The target is a DUF3107 family protein from an Actinomycetes bacterium.

Target sequence: MATKKSAETSRIEIRVSVTDSAREIVLESDTTRDEIIAAMNVAMNENSPLILTDHRGRQVIIPASKIGFVEITPPTERKVGFATL

Starting nanobody, numbered sequentially along the chain: QVQLVESGGGSVQPGGSLRLSCVVSGYTSSIAFIGWFRQVPGKGLEWVSGIFTSDGSPYYADSVKGRFTISQDNAKNTVYLQMNSLKPEDTAMYYCAAALKRGKVQARFDYWGKGTQVTVSS

Predicted complex (target, then binder):
Amino acid sequence: MATKKSAETSRIEIRVSVTDSAREIVLESDTTRDEIIAAMNVAMNENSPLILTDHRGRQVIIPASKIGFVEITPPTERKVGFATL
Amino acid sequence: QVQLVESGGGSVQPGGSLRLSCVVSGYTSSIAFIGWFRQVPGKGLEWVSGIFTSDGSPYYADSVKGRFTISQDNAKNTVYLQMNSLKPEDTAMYYCAAALKRGKVQARFDYWGKGTQVTVSS
């Protein structure tokens, strides 16, 4: 049985805390980490809102002053293991 | 490409009201979000309010929530900012800006108006 290495995901998880909310905004994105970092830099440096579109097309706006932290979780890296079994 | 022209600025006393207009022209179908920013001399830009052009969903910074109302009139390609209960700290140059339709994450506003002055003083 030939087992392919596990599927690589192109999606990353973006987790954004909002300073006066108990909940975090979590979305999966098929954009790149570099685009997220660039948007974060613009938001922080220009005091402009971060504008997000989730996988269902819902749009979310987070003012720069309300961004607590942003966590970018890369795709889970799997060891290339042939289960030659 | 896209042009934005603000109007409606002026001088009012504290507690007064003004309505700003942002007339949008050019390739307006490419716009995802129109925002209002303000700048006090010696300070950075502050985002005030914005609206998604697709469904008219409005958003506000905490500093203006409850006092300002953003709306759009698609027939006129115009976005309005109704500013009520104005305070001296609302004194600033107000800019309208448009963010184009992009991928899933953005913060860049691609087109900016030249601004309209709002002055609130006794």

Every structure and binding change described here is a computational prediction, not an experimental observation.

## Positions 52 and 109

What do Phe52→Leu and Phe109→Met do to the starting nanobody? The candidate is a poorer predicted binder, so the start remains the incumbent, the best design so far. Phe52 in CDR2 lies against target Ile51, Gln59 and Ile61, while Phe109 in CDR3 covers target Ser48 and Pro49. The candidate cannot be placed reliably on the target. Both replacements are hydrophobic, but may lack the broad face a ring provides.

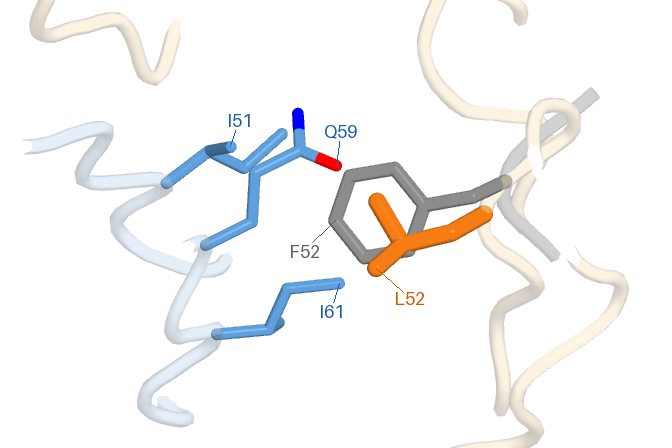
Phe52→Leu beside target Ile51, Gln59 and Ile61, with the old side chain gray, the new one orange and target residues blue. Throughout, dashed lines are the polar contacts of just the one model drawn; a bond that most other predictions lack is treated as absent in the text.

## Positions 103, 106 and 109

How does CDR3 take Gly103→Phe, Gln106→Asn and Phe109→Leu? This candidate underperforms in silico, and its position on the target is uncertain. In the incumbent, Gly103 only grazes target Thr53, but Gln106 rests on target Ile51 and pairs with it backbone to backbone. Asparagine could make that bond too, so the cost may lie in side-chain fit, lost glycine flexibility or the missing ring at 109.

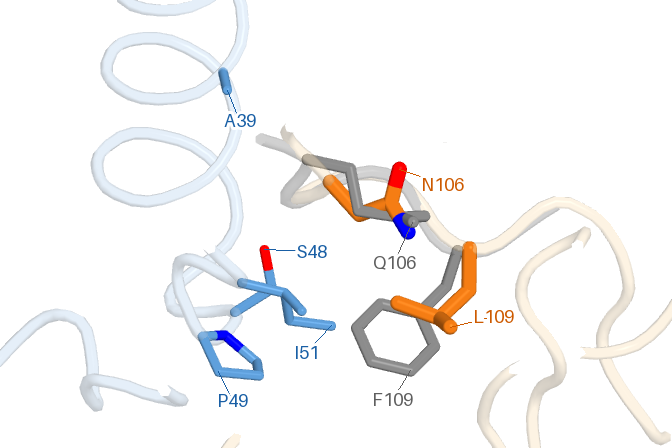
Gln106→Asn and Phe109→Leu near target Ser48, Pro49 and Ile51.

## Positions 59 and 109

What follows from Tyr59→Ala and Phe109→Thr? The modelled interface deteriorates. The nanobody's Tyr59, in CDR2, normally covers target Ile61, and no dependable binding geometry emerges with the smaller residues. Losing two rings probably leaves hydrophobic surface uncovered. Every candidate that replaces Phe109 has now fallen behind, though always with other mutations present.

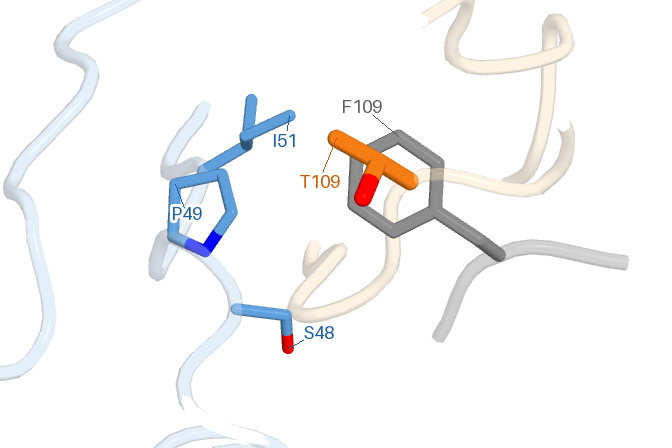
Phe109→Thr near target Ser48, Pro49 and Ile51.

## Positions 105 and 106

Do Val105→His and Gln106→Glu suit the middle of CDR3? The result is expected to be a much weaker binder. Val105 ordinarily nestles against target Ile36 and Leu52, and Gln106 against target Ile51. The model cannot settle on a complex, but a polar ring and a negative charge are plausibly poor partners for these greasy side chains.

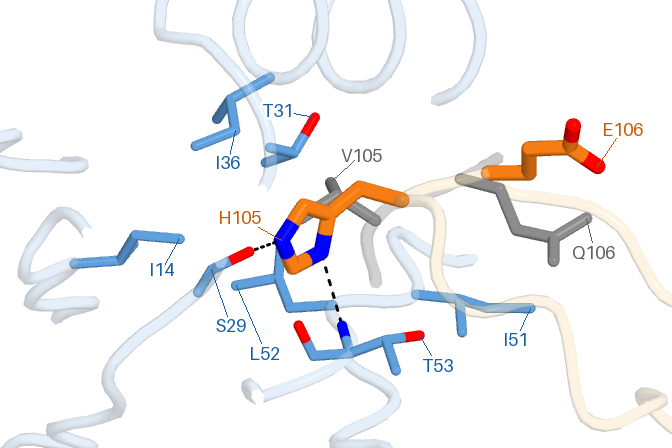
Val105→His and Gln106→Glu among target Ile36, Ile51, Leu52 and Thr53.

## Positions 32 and 106

What about Ala32→Phe with Gln106→Thr? This pair outperforms the incumbent in silico and is carried forward. In CDR1, Phe32 reaches target Ile51, where alanine made no consistent contact. Thr106 gives up glutamine's side-chain contact with that isoleucine but keeps the backbone hydrogen bond. Elsewhere, the nanobody's Lys104 loses its salt bridge to target Asp30.

The new ring may add useful hydrophobic contact. Threonine, which branches at its beta carbon, also favors the extended shape that backbone pairing needs. Either could explain the gain.

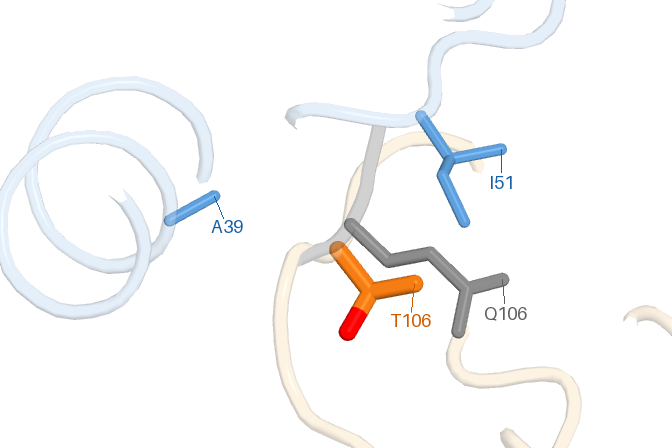
Gln106→Thr beside target Ala39 and Ile51.

## Positions 33 and 108

Where do Phe33→Gly and Arg108→Lys lead? The modelled interface deteriorates sharply, leaving no trustworthy placement. Phe33 in CDR1 spans target Ile51 and Ile61, whereas Arg108 merely brushes target Val42. Since lysine keeps the charge and glycine removes a whole side chain, position 33 is the likelier culprit.

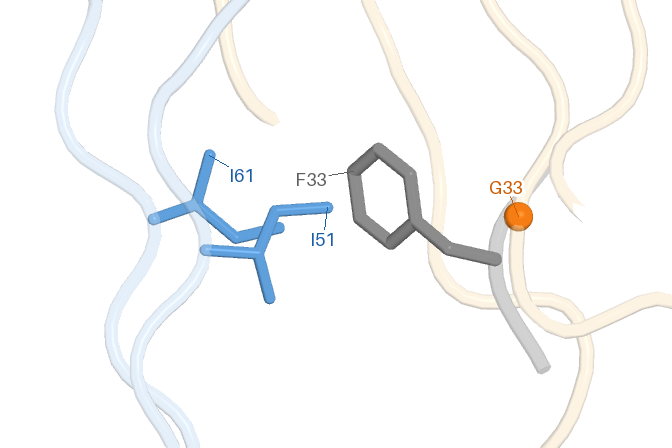
Phe33→Gly next to target Ile51 and Ile61.

## Positions 32, 59 and 107

How do Phe32→Tyr, Tyr59→Ile and Ala107→Phe fare together? They make a far poorer predicted binder, with no clear docking arrangement. The first two alter residues touching target Ile51 and Ile61. Ala107, in CDR3, sits against the target helix at Val42 and Ala43 while its backbone hydrogen-bonds to target Ser48. A spot that suits a methyl group may have no room for a ring.

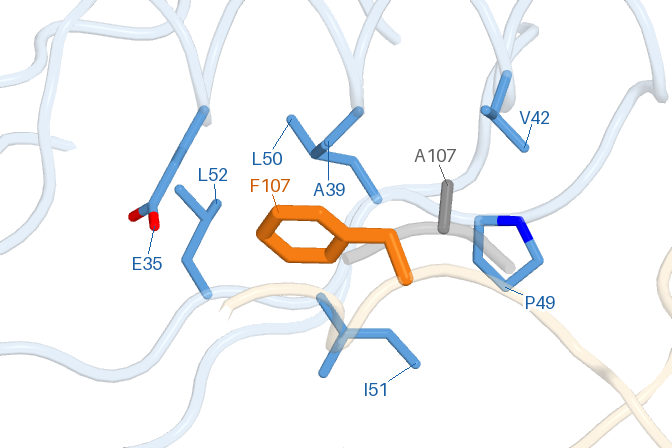
Ala107→Phe, with the variant laid onto the earlier design's pose, near target Ala39, Val42, Pro49 and Leu50.

## Positions 32 and 106 again

What happens with Phe32→Leu and Thr106→Leu? The candidate underperforms badly in silico. Both original residues meet target Ile51, one through its ring and the other through its backbone, and the new complex is too uncertain to inspect. Leucine lacks both the flat face and the beta branch, so hydrophobicity alone seems insufficient.

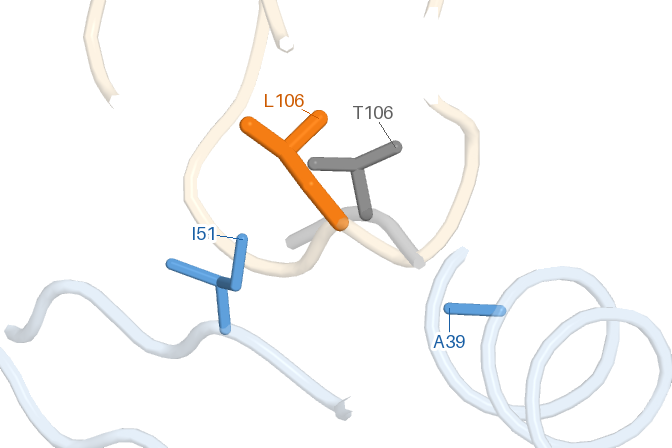
Thr106→Leu near target Ala39 and Ile51.

## Positions 105 to 107

What is the effect of Val105→Leu, Thr106→Tyr and Ala107→Arg? A much weaker binder is expected, and the model finds no convincing way to seat it. In the incumbent this stretch runs close to the target: Val105 touches target Glu35, Ile36 and Leu52, Thr106 pairs with the target strand, and Ala107 meets the helix. Enlarging all three may push the loop away.

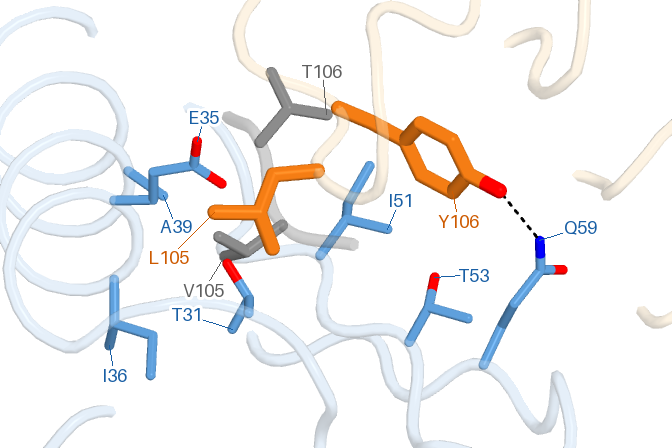
Val105→Leu and Thr106→Tyr near target Glu35, Ile36, Ala39 and Ile51.

## Positions 104 and 107

How does the nanobody respond to Lys104→Phe and Ala107→Arg? Again the modelled interface deteriorates severely. Lys104 lies along target Thr31 and Thr53, sharing a backbone hydrogen bond with the latter. Phenylalanine may suit that polar area poorly, and arginine may crowd target Val42 and Ala43. Without a reliable structure, both remain guesses.

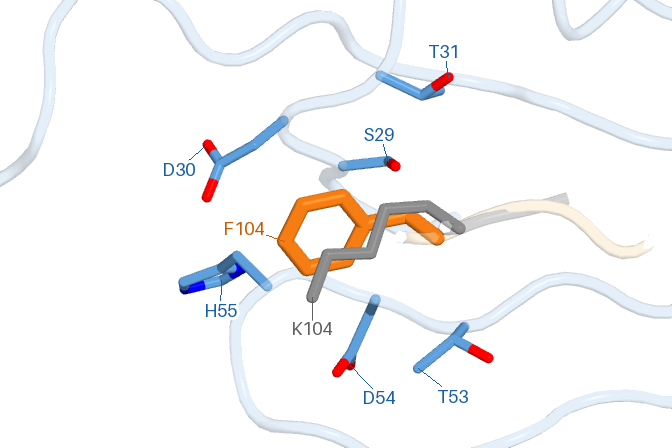
Lys104→Phe near target Asp30, Thr31 and Thr53.

## Positions 52 and 54

What do Phe52→Val and Ser54→Ile bring to CDR2? They yield a far poorer predicted binder whose placement is unresolved. The nanobody's Ser54 has no regular partner, while its Phe52 leans on target Ile51 and Gln59. Valine probably cannot reach as far, which would fit the earlier result with leucine, though neither mutation is tested alone.

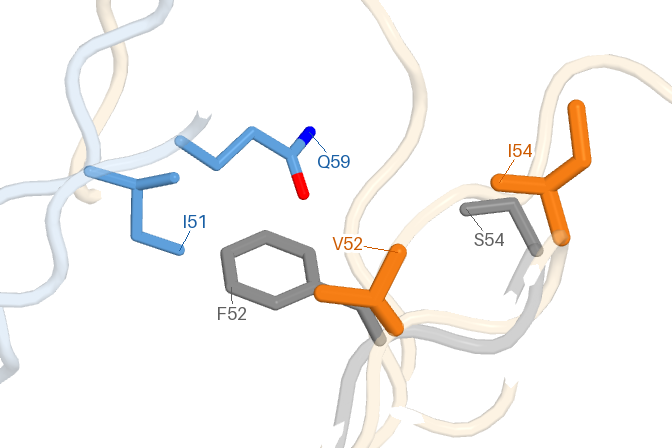
Phe52→Val and Ser54→Ile near target Ile51 and Gln59.

## Positions 104 and 105

What comes of Lys104→Arg and Val105→Pro? The candidate underperforms in silico. Arg104 forms a salt bridge with target Glu35, but the backbone bond to target Thr53 disappears. Pro105 still touches target Glu35 and Ile36, and picks up Thr31 while losing Leu52. Proline's constrained backbone may pull the loop out of register, at a cost the salt bridge does not repay.

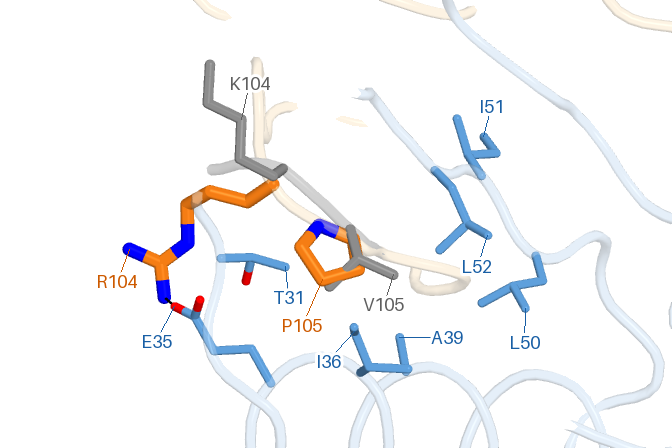
Val105→Pro and Lys104→Arg near target Thr31, Glu35, Ile36 and Leu52.

## Positions 32 and 33

How does CDR1 handle Phe32→Tyr and Phe33→Ala? This version is expected to be a far weaker binder, and its orientation is in doubt. Both phenylalanines touch target Ile51, and Phe33 also reaches target Ile61. Tyrosine adds only a hydroxyl, whereas alanine removes a ring. As with glycine earlier, an emptied position 33 is the natural suspect.

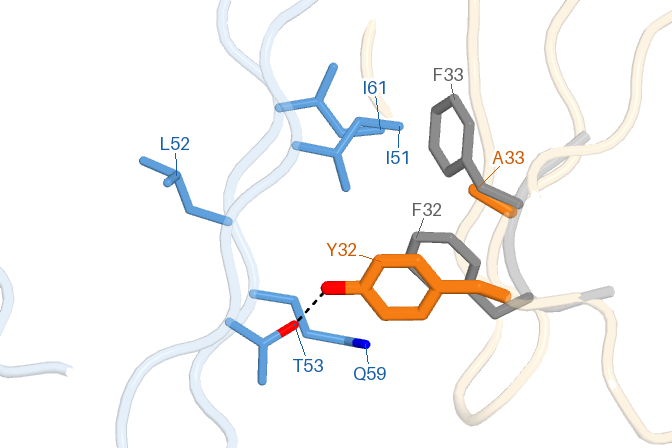
Phe32→Tyr and Phe33→Ala beside target Ile51 and Ile61.

## Positions 59, 106 and 107

What do Tyr59→Trp, Thr106→Phe and Ala107→Val add up to? The modelled interface deteriorates greatly, and no firm contacts can be read from it. Each mutation adds bulk at an existing contact, with target Ile61, Ile51 and the Val42 region respectively. Even valine may be too large at 107, although the two new rings could equally be responsible.

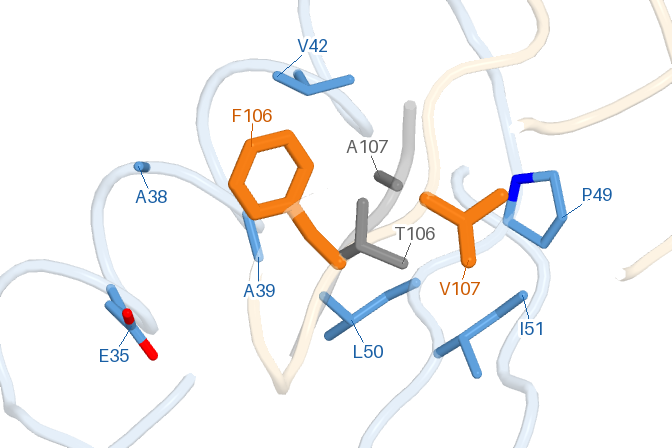
Ala107→Val and Thr106→Phe near target Ala39, Val42, Leu50 and Ile51.

## Positions 59, 106 and 108

And Tyr59→Trp with Thr106→Arg and Arg108→Phe? The combination underperforms by a wide margin in silico, again without a credible complex. Arg108 had only a glancing contact with target Val42 to lose. Tryptophan may fit poorly over target Ile61, or a long, charged residue at 106 may disturb the pairing with target Ile51.

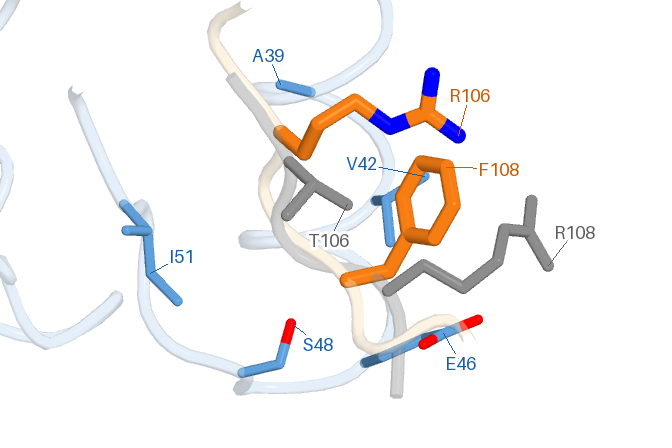
Thr106→Arg and Arg108→Phe near target Val42, Glu46 and Ile51.

## Positions 103, 104 and 106

How do Gly103→His, Lys104→Glu and Thr106→Val perform? The candidate is a better predicted binder and becomes the incumbent. His103 touches target Thr31, where glycine had no lasting contact. Glu104 keeps the backbone bond to target Thr53, adds a salt bridge with target Arg11 and a hydrogen bond to Ser29, and lies against Leu27. Val106 preserves the backbone bond to target Ile51.

Neighbors shift too. The nanobody's Arg108 settles against target Val42 and Phe109 against Ile51, while Phe37 and Phe109 leave target Ser48 and Val105 leaves Glu35. Glutamate's polar partners and valine's threonine-like shape are plausible contributors, but no mutation can claim sole credit.

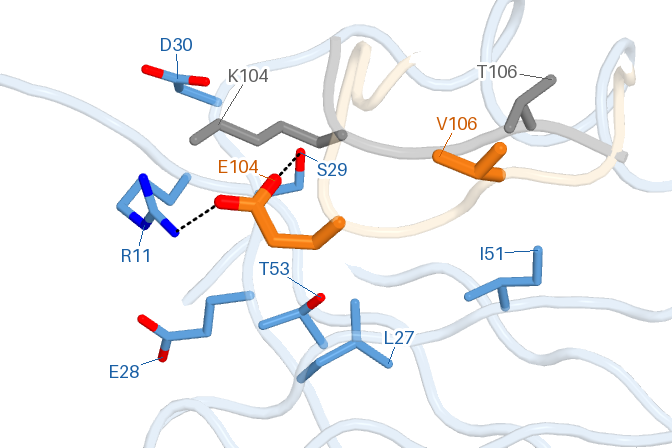
Lys104→Glu and Thr106→Val near target Arg11, Ser29, Ile51 and Thr53.

## Positions 56 and 99

What changes with Gly56→Asp in CDR2 and Ala99→Ile in CDR3? The modelled interface improves, and both mutations join the incumbent. Their own contacts explain little: Asp56 has no steady partner, and Ile99 just skims target Ile51.

Elsewhere, the nanobody's Phe52 gains contact with target Thr53, Ser57 hydrogen-bonds to target Gln59, and Arg102 bonds to the backbone of target Asp54. Phe32 and His103 lose their contacts with target Ile51 and Thr31. The mutations may act indirectly by adjusting the loops.

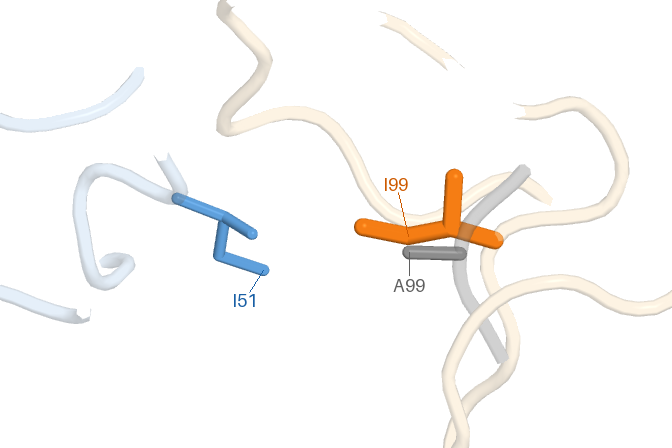
Ala99→Ile beside target Ile51.

## Positions 33, 102 and 105

How do Phe33→Leu, Arg102→Ala and Val105→Ile compare? Together they are expected to give a weaker binder. Leu33 still meets target Ile51 and Ile61, and Ile105 adds target Leu50 to valine's contacts. Ala102, however, cannot make arginine's bond to target Asp54, and the links from Phe52 to target Thr53 and from Ser57 to target Gln59 also vanish. Those losses may outweigh the extra hydrophobic contact.

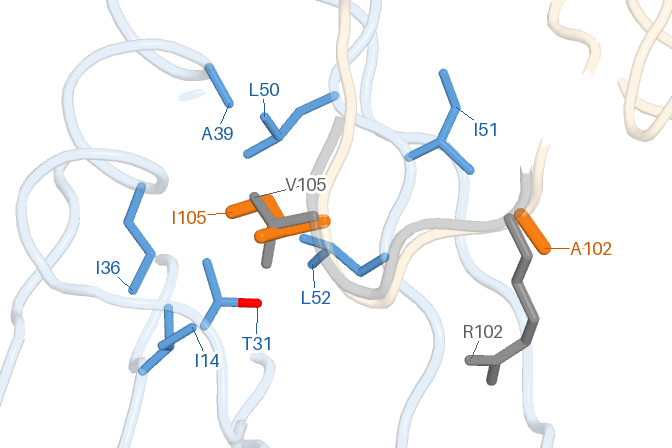
Val105→Ile and Arg102→Ala, with target Thr31, Ile36, Leu50 and Leu52.

## Positions 33, 104 and 108

What results from Phe33→Tyr, Glu104→Arg and Arg108→Asn? The candidate is a much poorer predicted binder. Tyr33 keeps phenylalanine's partners, and Asn108 loosens the contact with target Val42. Arg104 retains the backbone bond to target Thr53 and turns a like-charge encounter with target Asp30 into a salt bridge.

However, glutamate's hydrogen bonds to target Ser29 and the Asp30 backbone are lost, as are the links from the nanobody's Phe52, Ser57 and Arg102 to target Thr53, Gln59 and Asp54. Matching one charge apparently cannot make up for that network.

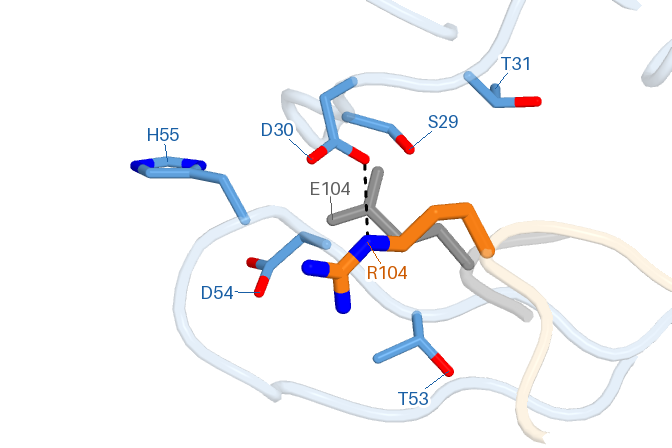
Glu104→Arg near target Ser29, Asp30, Thr31 and Thr53.

## The resulting nanobody

The best design overall carries Ala32→Phe, Gly56→Asp, Ala99→Ile, Gly103→His, Lys104→Glu and Gln106→Val. It is a far better predicted binder than the start, with a confidently modelled interface.

Final sequence: QVQLVESGGGSVQPGGSLRLSCVVSGYTSSIFFIGWFRQVPGKGLEWVSGIFTSDDSPYYADSVKGRFTISQDNAKNTVYLQMNSLKPEDTAMYYCAAILKRHEVVARFDYWGKGTQVTVSS

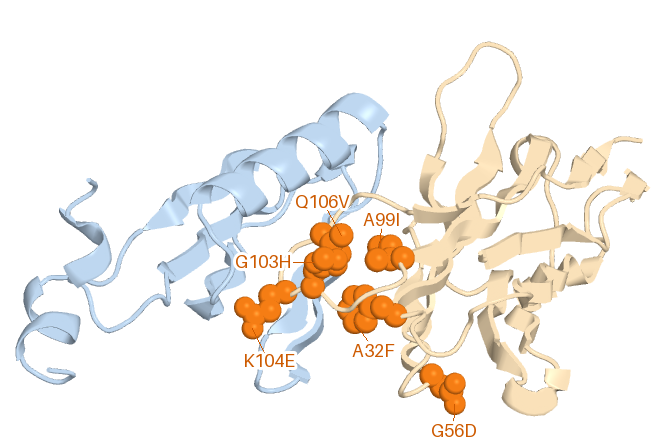
The whole final complex, with the target pale blue, the nanobody pale orange and side chains that differ from the start as orange spheres.

## What this target wants

The predictions favor a CDR3 that pairs with the target strand, its backbone bonding from 104 to target Thr53 and from 106 to target Ile51. They prefer beta-branched valine or threonine at 106, valine at 105 against target Ile36 and Leu52, and a small alanine at 107 against the helix.

They also favor aromatic cover over target Pro49, Ile51 and Ile61, supplied by the nanobody's Phe33, Phe52, Tyr59 and Phe109 and the framework's Phe37 and Trp47. Around this core, Glu104 hydrogen-bonds to target Ser29, Arg102 to target Asp54, and CDR2 to target Gln59, while framework Asp62 forms a salt bridge with target Lys66.

Because mutations always come in groups, these preferences are inferences. The predictions argue against shrinking the aromatic residues, placing bulk or charge at 105 to 107, putting proline in the paired stretch, and trading established hydrogen bonds for a single salt bridge.